Swapping residues in an antibody against PerR

Our target was the bacterial peroxide-responsive repressor PerR: MITDGKDQTNMQNITDELLNKGIKPSFIRVSVLNYLRSSFDHPTIDLIYNSLKPTIPTLSKTSVYNTVELLADFDLINVVTIDKNESRYDGNIEFHGHFKCEKCNKLYDFRLLNLVYGDLEGFSIKSKDVYFTGVCRKCLKVYL

We started from this antibody Fv, numbered sequentially along each chain: VH: EVKLLESGPGLVQPSQTLSLTCTVSGFSLTSYSVSWVRQPPGKGLEWIAAIKPEDIKSYNSALKSRLSINRDTSKSQVFLKMNSLQTEDTAIYFCTRDRPGGRPEYWGPGTMVTVSS VL: DIQMTQSPPSLSASLGDKVTITCQASQDIDMYLAWYQQKPGKAPRQLIRYISLLELGTPSRFSGSGSGRDFSFSISNVASEDIASYYCLQWGDGVTFGAGTKLEIK

In silico complex, binder last:
């Protein structure tokens, strides 16, 4: 099977990341992390499962749940909770924001150049999440 | 603030059906799994059922034939039913908010259920 | 269903002792092993996840180790606030608690 050279480098980098965290690099773990690092659609558990099942016939939803929890707890992925109806997963661990369009429900990533906040002296911050909601450019054109 | 609160009948008779409610706040049932765990007096913890965000249900295999778990996401409530109660079903019943894989993270205070004639 | 064999069922220690509790799974559970503490009259609280990863607020005198099917939980410098029952939990396939270990301070 001929693979893209970028795919081979990504799989080795993923294997190395797991090893550096003390995680045994199973095929399921490597496949889920690779999928999330290559995906920009912020998938749900169902989408992850359905996308990988053809490649991993023994895959169960339990294995997907266990894998995303493990990856999130070791800071290899993020959980996006902007949509209260379902959790989504993001392989991009660099700090950034999420925008939800209220018209089409599409979720967009955007760069955070700076975040200024106050009134947290003496607090221990576990995570920072920046969520915007509104109407995306595509949906605004429909109404203009 | 994440909170869970169990409510139930307290005293029930053998052969009856137990109905328990877990009322949650501080999170959505569409985002987090909830489990039921019981503890007979003076004994250990026993996981009995869970319901996941996608309405996926799982049960302890030894109890499965007597159990039903459901939820009402608009009311932030999870329901447990257990048929054909026996005296060994006497326990404190906890509900939990779980991590995605099913590991309990937040616990309610529990509600005591006594099965006695 | 996966069985979890926890021992000992009870344990008596002096302040400052090191104590060790073990759990054995009936099959390989990978890294999916946690330890819970339950103080008398209270709901359980998670101390350790993924065999050895301490929860926020768990003192460093608590530790976990093991792999595959065999796991250990240790308390160094046992303190009076450690009086509790301790449970292992697996979530690799279904969810199963060990039978528990009651720790008393003599």
């Amino acid at each position: 099977m001929i693979t893209d050279g970028k795919d081979q480098t990504n799989m080795q980098n993923i294997t190395d990341e797991l090893l550096n965290k003390g995680i045994k690099p199973s095929f399921i773990r490597v496949s889920v992390l690779n999928y999330l690092r290559s995906s920009f659609d912020h998938p749900t558990i169902d989408l992850i499962y359905n996308s990988l099942k053809p490649t991993i016939p023994t895959l169960s939803k339990t294995s997907v749940y266990n894998t995303v929890e493990l990856l999130a707890d070791f800071d290899l992925i993020n959980v996006v909770t902007i949509d209260k109806n379902e959790s989504r997963y993001d392989g991009n661990i660099e700090f950034h924001g999420h925008f939800k369009c209220e018209k089409c429900n599409k979720l967009y990533d955007f760069r955070l150049l700076n975040l200024v906040y106050g009134d947290l002296e003496g607090f221990s911050i576990k995570s920072k999440d920046v969520y915007f909601t509104g109407v995306c450019r595509k949906c605004l054109k429909v109404y203009l | 603030e994440v909170k869970l609160l169990e409510s139930g009948p307290g005293l029930v008779q053998p052969s009856q059906t137990l109905s328990l409610t877990c009322t949650v706040s501080g999170f959505s049932l569409t985002s987090y799994s909830v489990s039921w765990v019981r503890q007979p007096p003076g004994k250990g913890l026993e996981w009995i059922a869970a319901i996941k965000p996608e309405d996926i249900k799982s049960y302890n295999s030894a109890l499965k034939s007597r159990l039903s778990i459901n939820r009402d996401t608009s009311k932030s409530q999870v329901f447990l039913k257990m048929n054909s109660l026996q005296t060994e079903d006497t326990a404190i019943y906890f509900c939990t908010r779980d991590r995605p894989g099913g590991r309990p993270e937040y616990w309610g205070p529990g509600t005591m259920v006594t099965v006695s004639s | 269903d996966i069985q979890m064999t926890q021992s000992p069922p009870s344990l008596s220690a002096s302040l400052g002792d090191k104590v060790t509790i073990t759990c054995q799974a009936s099959q390989d559970i990978d890294m999916y092993l946690a330890w819970y503490q339950q103080k008398p009259g209270k709901a359980p609280r998670q101390l350790i996840r993924y065999i050895s990863l301490l929860e926020l607020g768990t003192p460093s005198r608590f530790s976990g180790s093991g792999s595959g099917r065999d796991f250990s939980f240790s308390i160094s410098n046992v303190a009076s606030e450690d009086i509790a029952s301790y449970y292992c939990l697996q979530w690799g396939d279904g969810v199963t608690f060990g039978a528990g270990t009651k720790l008393e301070i003599k």

Every structure and every effect on binding here was predicted by computer rather than measured.

1. Owing to VH P100M/VL D30Q, the predicted complex weakened. In the starting antibody, our first template, VH P100 had rested against target E69, and VL D30 had formed a salt bridge with target R29. The new design could not be placed reliably. Losing that charge pair was a plausible cause, but we could not separate the swaps.

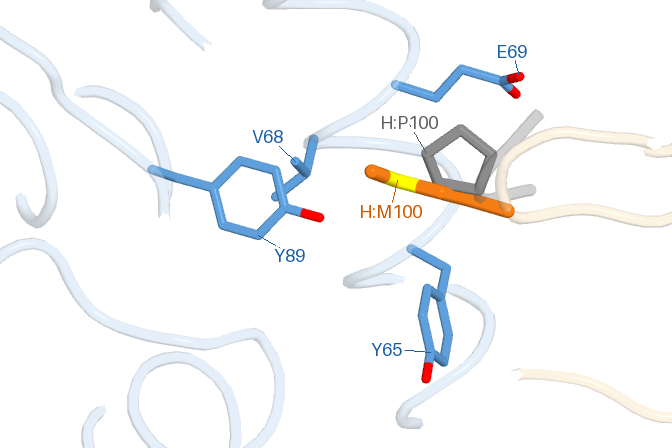
VH P100M near target Y65, V68, E69 and Y89, with the old side chain gray, the new one orange and target residues blue. The close-ups each come from a single predicted structure, whose polar contacts are dashed; the discussion ignores those that don't recur across predictions.

2. In terms of predicted binding, VL D30N/L56Y was a large step backward from the template. VL L56 had only grazed target K126, while the swap at VL D30 again removed the charge facing target R29. No dependable pose emerged, so suspicion fell on the position these designs shared.

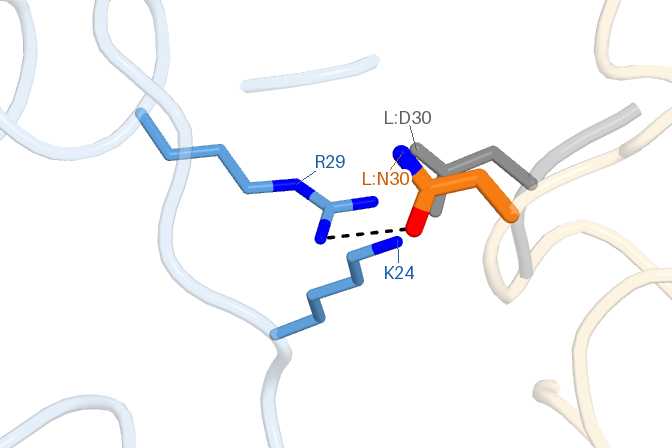
VL D30N beside target K24 and R29.

3. Versus the template, VH K52F/D98R/P100M was predicted to bind better. VH D98 had lacked a steady partner, whereas arginine formed a salt bridge with target E69. VH M100 reached beyond target E69 to Y65, V68 and Y89, a largely hydrophobic patch suited to its flexible side chain. VH F52 lay against target Y65, as the lysine had. Any of these swaps could have helped, and all went into the new template.

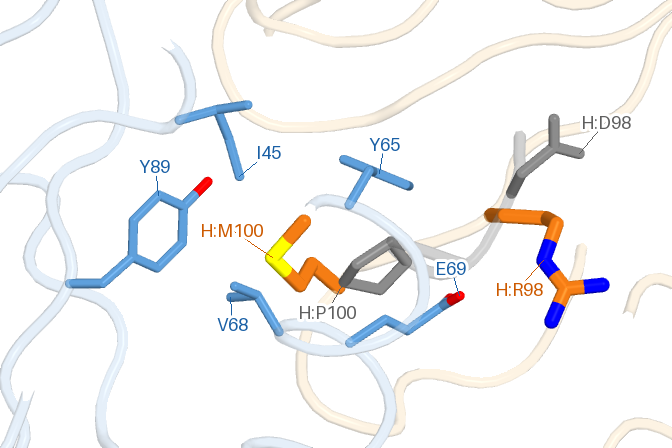
VH P100M/D98R near target Y65, V68, E69 and Y89, with the old binder laid onto the new pose.

4. With VH S31T/F52L, the modelled complex stayed about as strong as before. VH S31 had only brushed target S87, and threonine settled against target N85 and E86. However, VH L52 gave up the packing on target Y65, and VH R98 lost its salt bridge. Gains and losses may have cancelled, and the template stood.

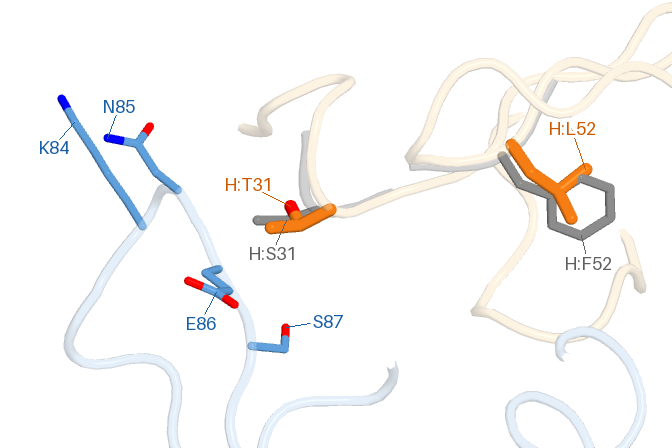
VH S31T/F52L with target K84, N85, E86 and S87, the old binder overlaid on the new pose.

5. For computed binding, VH R99H/VL Y50R was an improvement over the template. VH R99 had made little contact, but histidine packed against target E69 and hydrogen-bonded to target D73. At VL 50, tyrosine had hydrogen-bonded to target D73; arginine formed salt bridges with both acids and still touched target L70 and F74. Both swaps seemed to suit this acidic stretch of helix, and they were carried forward together.

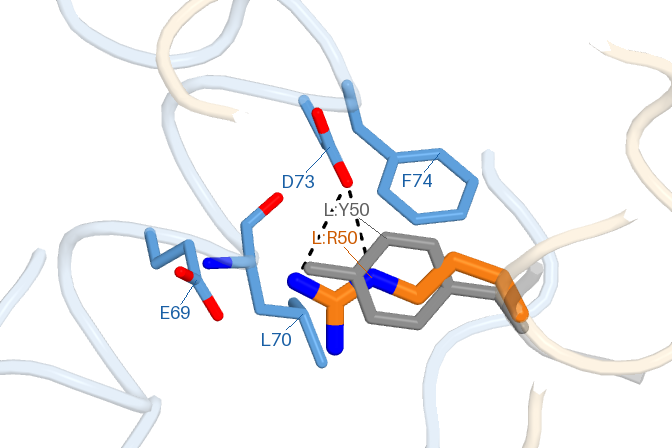
VL Y50R among target E69, L70, D73 and F74.

6. Compared with the template, VH T30S bound better in the prediction. Serine kept threonine's packing on target N85 and its backbone hydrogen bond to target S87, left target E86, and regained an earlier bond to the backbone of target K84. Farther away, VL D28 paired with target K24, and VL Y32 bonded to target R29. Shedding a methyl group may have let the loops settle more comfortably. This design became the template.

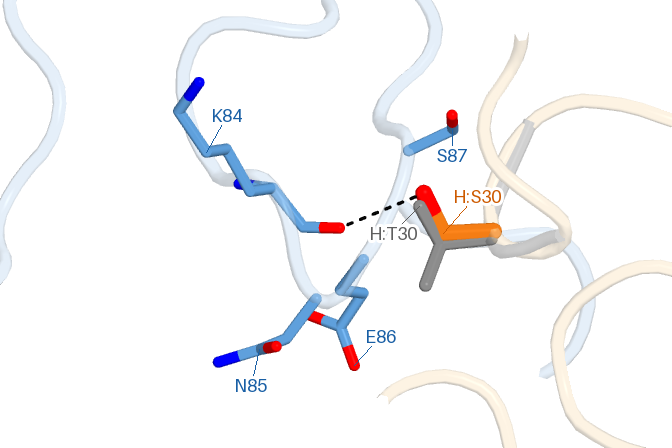
VH T30S beside target K84, N85, E86 and S87.

7. Owing to VH P53S/R103I, the predicted complex weakened sharply. VH P53 had leaned on target Y65, which serine hardly reached. VH R103 had hydrogen-bonded to target S127, something an isoleucine side chain cannot do. VH E54 also ended up near the like charge of target D46. Losing proline's rigidity may have mattered, though neither swap was tested alone.

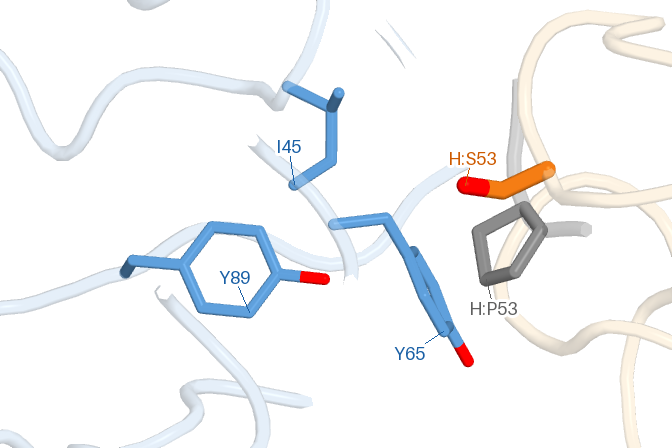
VH P53S near target I45, Y65 and Y89.

8. In terms of modelled binding, VH I56L/VH R98I/VL R50Y fell far behind the template. VH L56 kept target K61 but lost target I45. VH I98 lost arginine's hydrogen bond to target N66 and salt bridge to target E69. VL Y50 replaced a salt bridge to target D73 with hydrogen bonds, and the whole pose shifted. Withdrawing both positive charges from an acidic surface was one likely explanation.

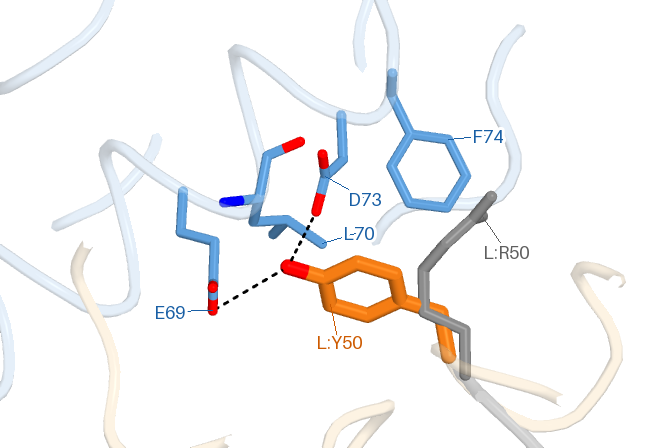
VL R50Y with target E69, L70, D73 and F74.

9. Versus the template, VL R50Y alone was predicted to bind about equally well. Tyrosine traded the salt bridge with target D73 for a hydrogen bond and added packing on target L70. VL D28 and D30 lost their bridges to target K24 at no evident net cost. This pointed toward the VH swaps, or the combination, as the trouble in design 8, and hinted that VH R99H had mattered in design 5. The template kept its arginine.

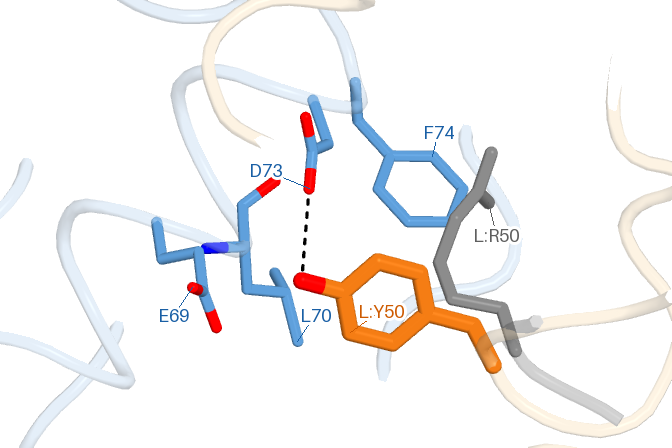
VL R50Y facing target E69, L70, D73 and F74.

10. With VH S33P/VH P53L/VL D30G, the computed complex became much weaker. In the template, VH S33 had skimmed target Y65, VH P53 had packed against it, and VL D30 had bridged target K24 and R29. As with every other design that removed this aspartate, no trustworthy pose resulted, although changing prolines could also have distorted the VH loops.

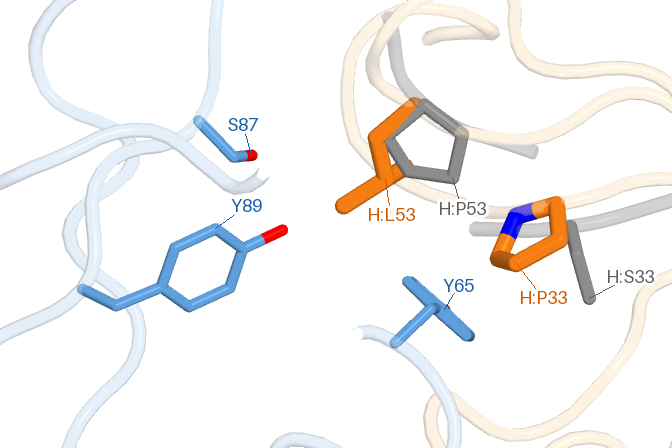
VH P53L/S33P near target Y65, S87 and Y89, with the variant laid onto the earlier design's pose.

11. For predicted binding, VH S31P/E54M/I56S was a major setback from the template. VH P31 touched target E86 and S87 but lacked the hydroxyl that had bonded to the latter. VH E54 had hydrogen-bonded to the backbone of target I45 and D46, whereas methionine merely rested on that aspartate. VH S56 lost isoleucine's packing on target I45 and K61. These losses probably added up.

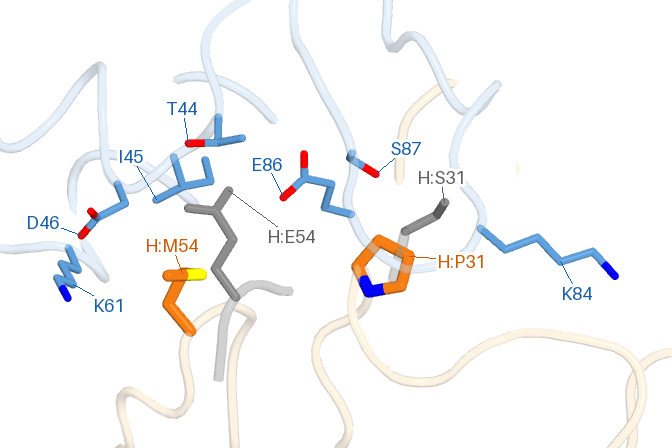
VH E54M/S31P with target T44, I45, D46, E86 and S87.

12. Against the template, VL Y32D was expected to bind far worse. Tyrosine had hydrogen-bonded to target R29. You might think an acid would pair well with that arginine, but aspartate found no stable partner, and several VH contacts slipped as well. It was probably too short to take over the aromatic side chain's role.

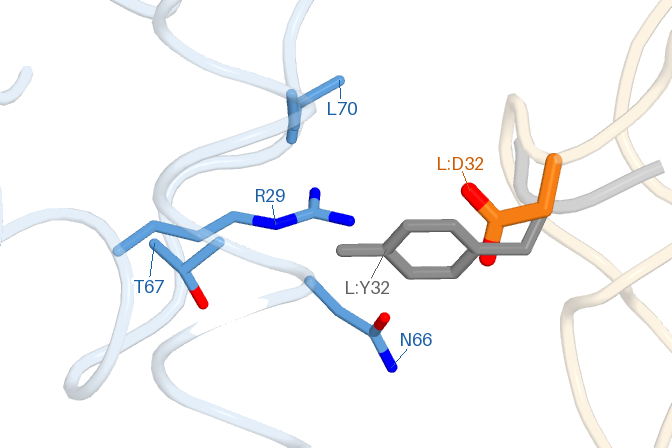
VL Y32D near target R29, N66, T67 and L70.

13. Owing to VH S33Y/VH F52Q/VL R50Y, the modelled complex weakened greatly. VH S33 had scarcely met target Y65, and tyrosine made no lasting contact. VH Q52 exchanged phenylalanine's packing on target T62 and Y65 for a hydrogen bond to that threonine. VL Y50 made the same contacts as in design 9, where it had been neutral, so the VH swaps were the likelier cause.

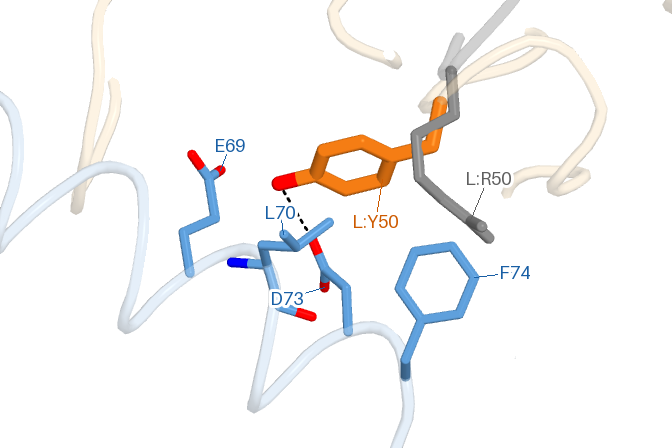
VL R50Y alongside target E69, L70, D73 and F74.

14. In terms of predicted binding, VH S31Y/R98N/G102Y was a long step down from the template. VH S31 had bonded to target S87, VH R98 had engaged target N66 and E69, and VH G102 had just brushed target D73. Crowding by the tyrosines or the loss of charge could have been responsible, but the pose was too uncertain for contacts to tell us.

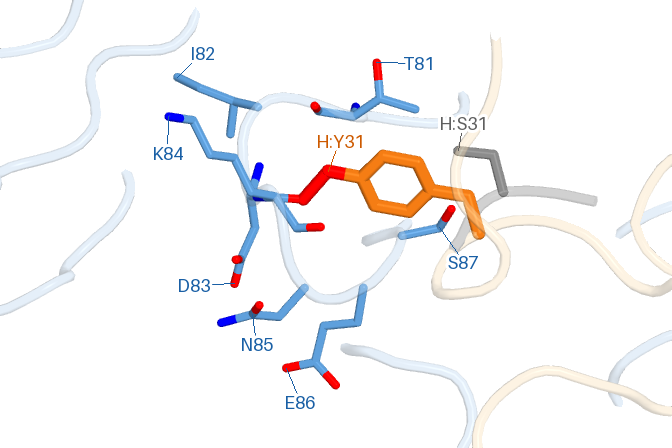
VH S31Y beside the target stretch from T81 to S87.

The best overall was design 6, carrying VH T30S/K52F/D98R/R99H/P100M and VL Y50R. Its interface was modelled with confidence, and it was predicted to bind far better than the start.

Its sequence was: VH: EVKLLESGPGLVQPSQTLSLTCTVSGFSLSSYSVSWVRQPPGKGLEWIAAIFPEDIKSYNSALKSRLSINRDTSKSQVFLKMNSLQTEDTAIYFCTRRHMGGRPEYWGPGTMVTVSS VL: DIQMTQSPPSLSASLGDKVTITCQASQDIDMYLAWYQQKPGKAPRQLIRRISLLELGTPSRFSGSGSGRDFSFSISNVASEDIASYYCLQWGDGVTFGAGTKLEIK

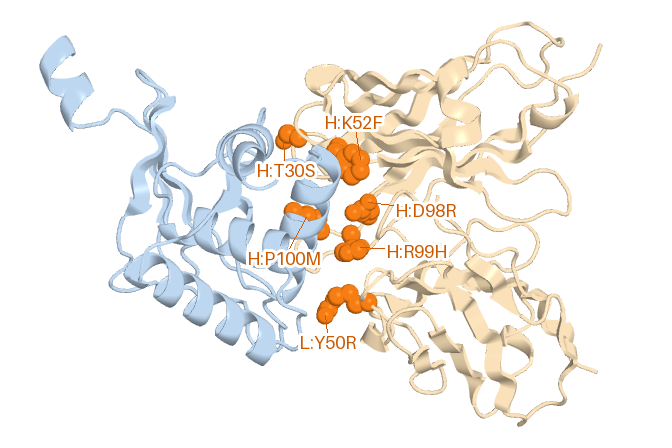
The whole final complex, with the target pale blue, the binder pale orange and side chains that differ from the start as orange spheres.

So what did PerR want from a binder? Around target E69 and D73, the predictions favored positive charges and hydrogen-bond donors: arginine at VH 98 and either arginine or tyrosine at VL 50, with VH H99 and M100 packing alongside. Around target I45, K61 and Y65, they favored the nonpolar VH F52, P53 and I56, although leucine at VH 52 was tolerated in one pairing. VH E54 supplied hydrogen bonds to the nearby target backbone. Small hydroxyl side chains at VH 30 and 31 suited the target loop from K84 to S87, and VL D30 and Y32 suited target R29.

The cleanest evidence, from single swaps, favored serine over threonine at VH 30 and tyrosine over aspartate at VL 32. With less certainty, the combined swaps argued against removing the acid at VL 30, stripping positive charge from VH 98, putting proline or a bulky ring at VH 31, or making the nonpolar VH positions 52, 53 and 56 polar.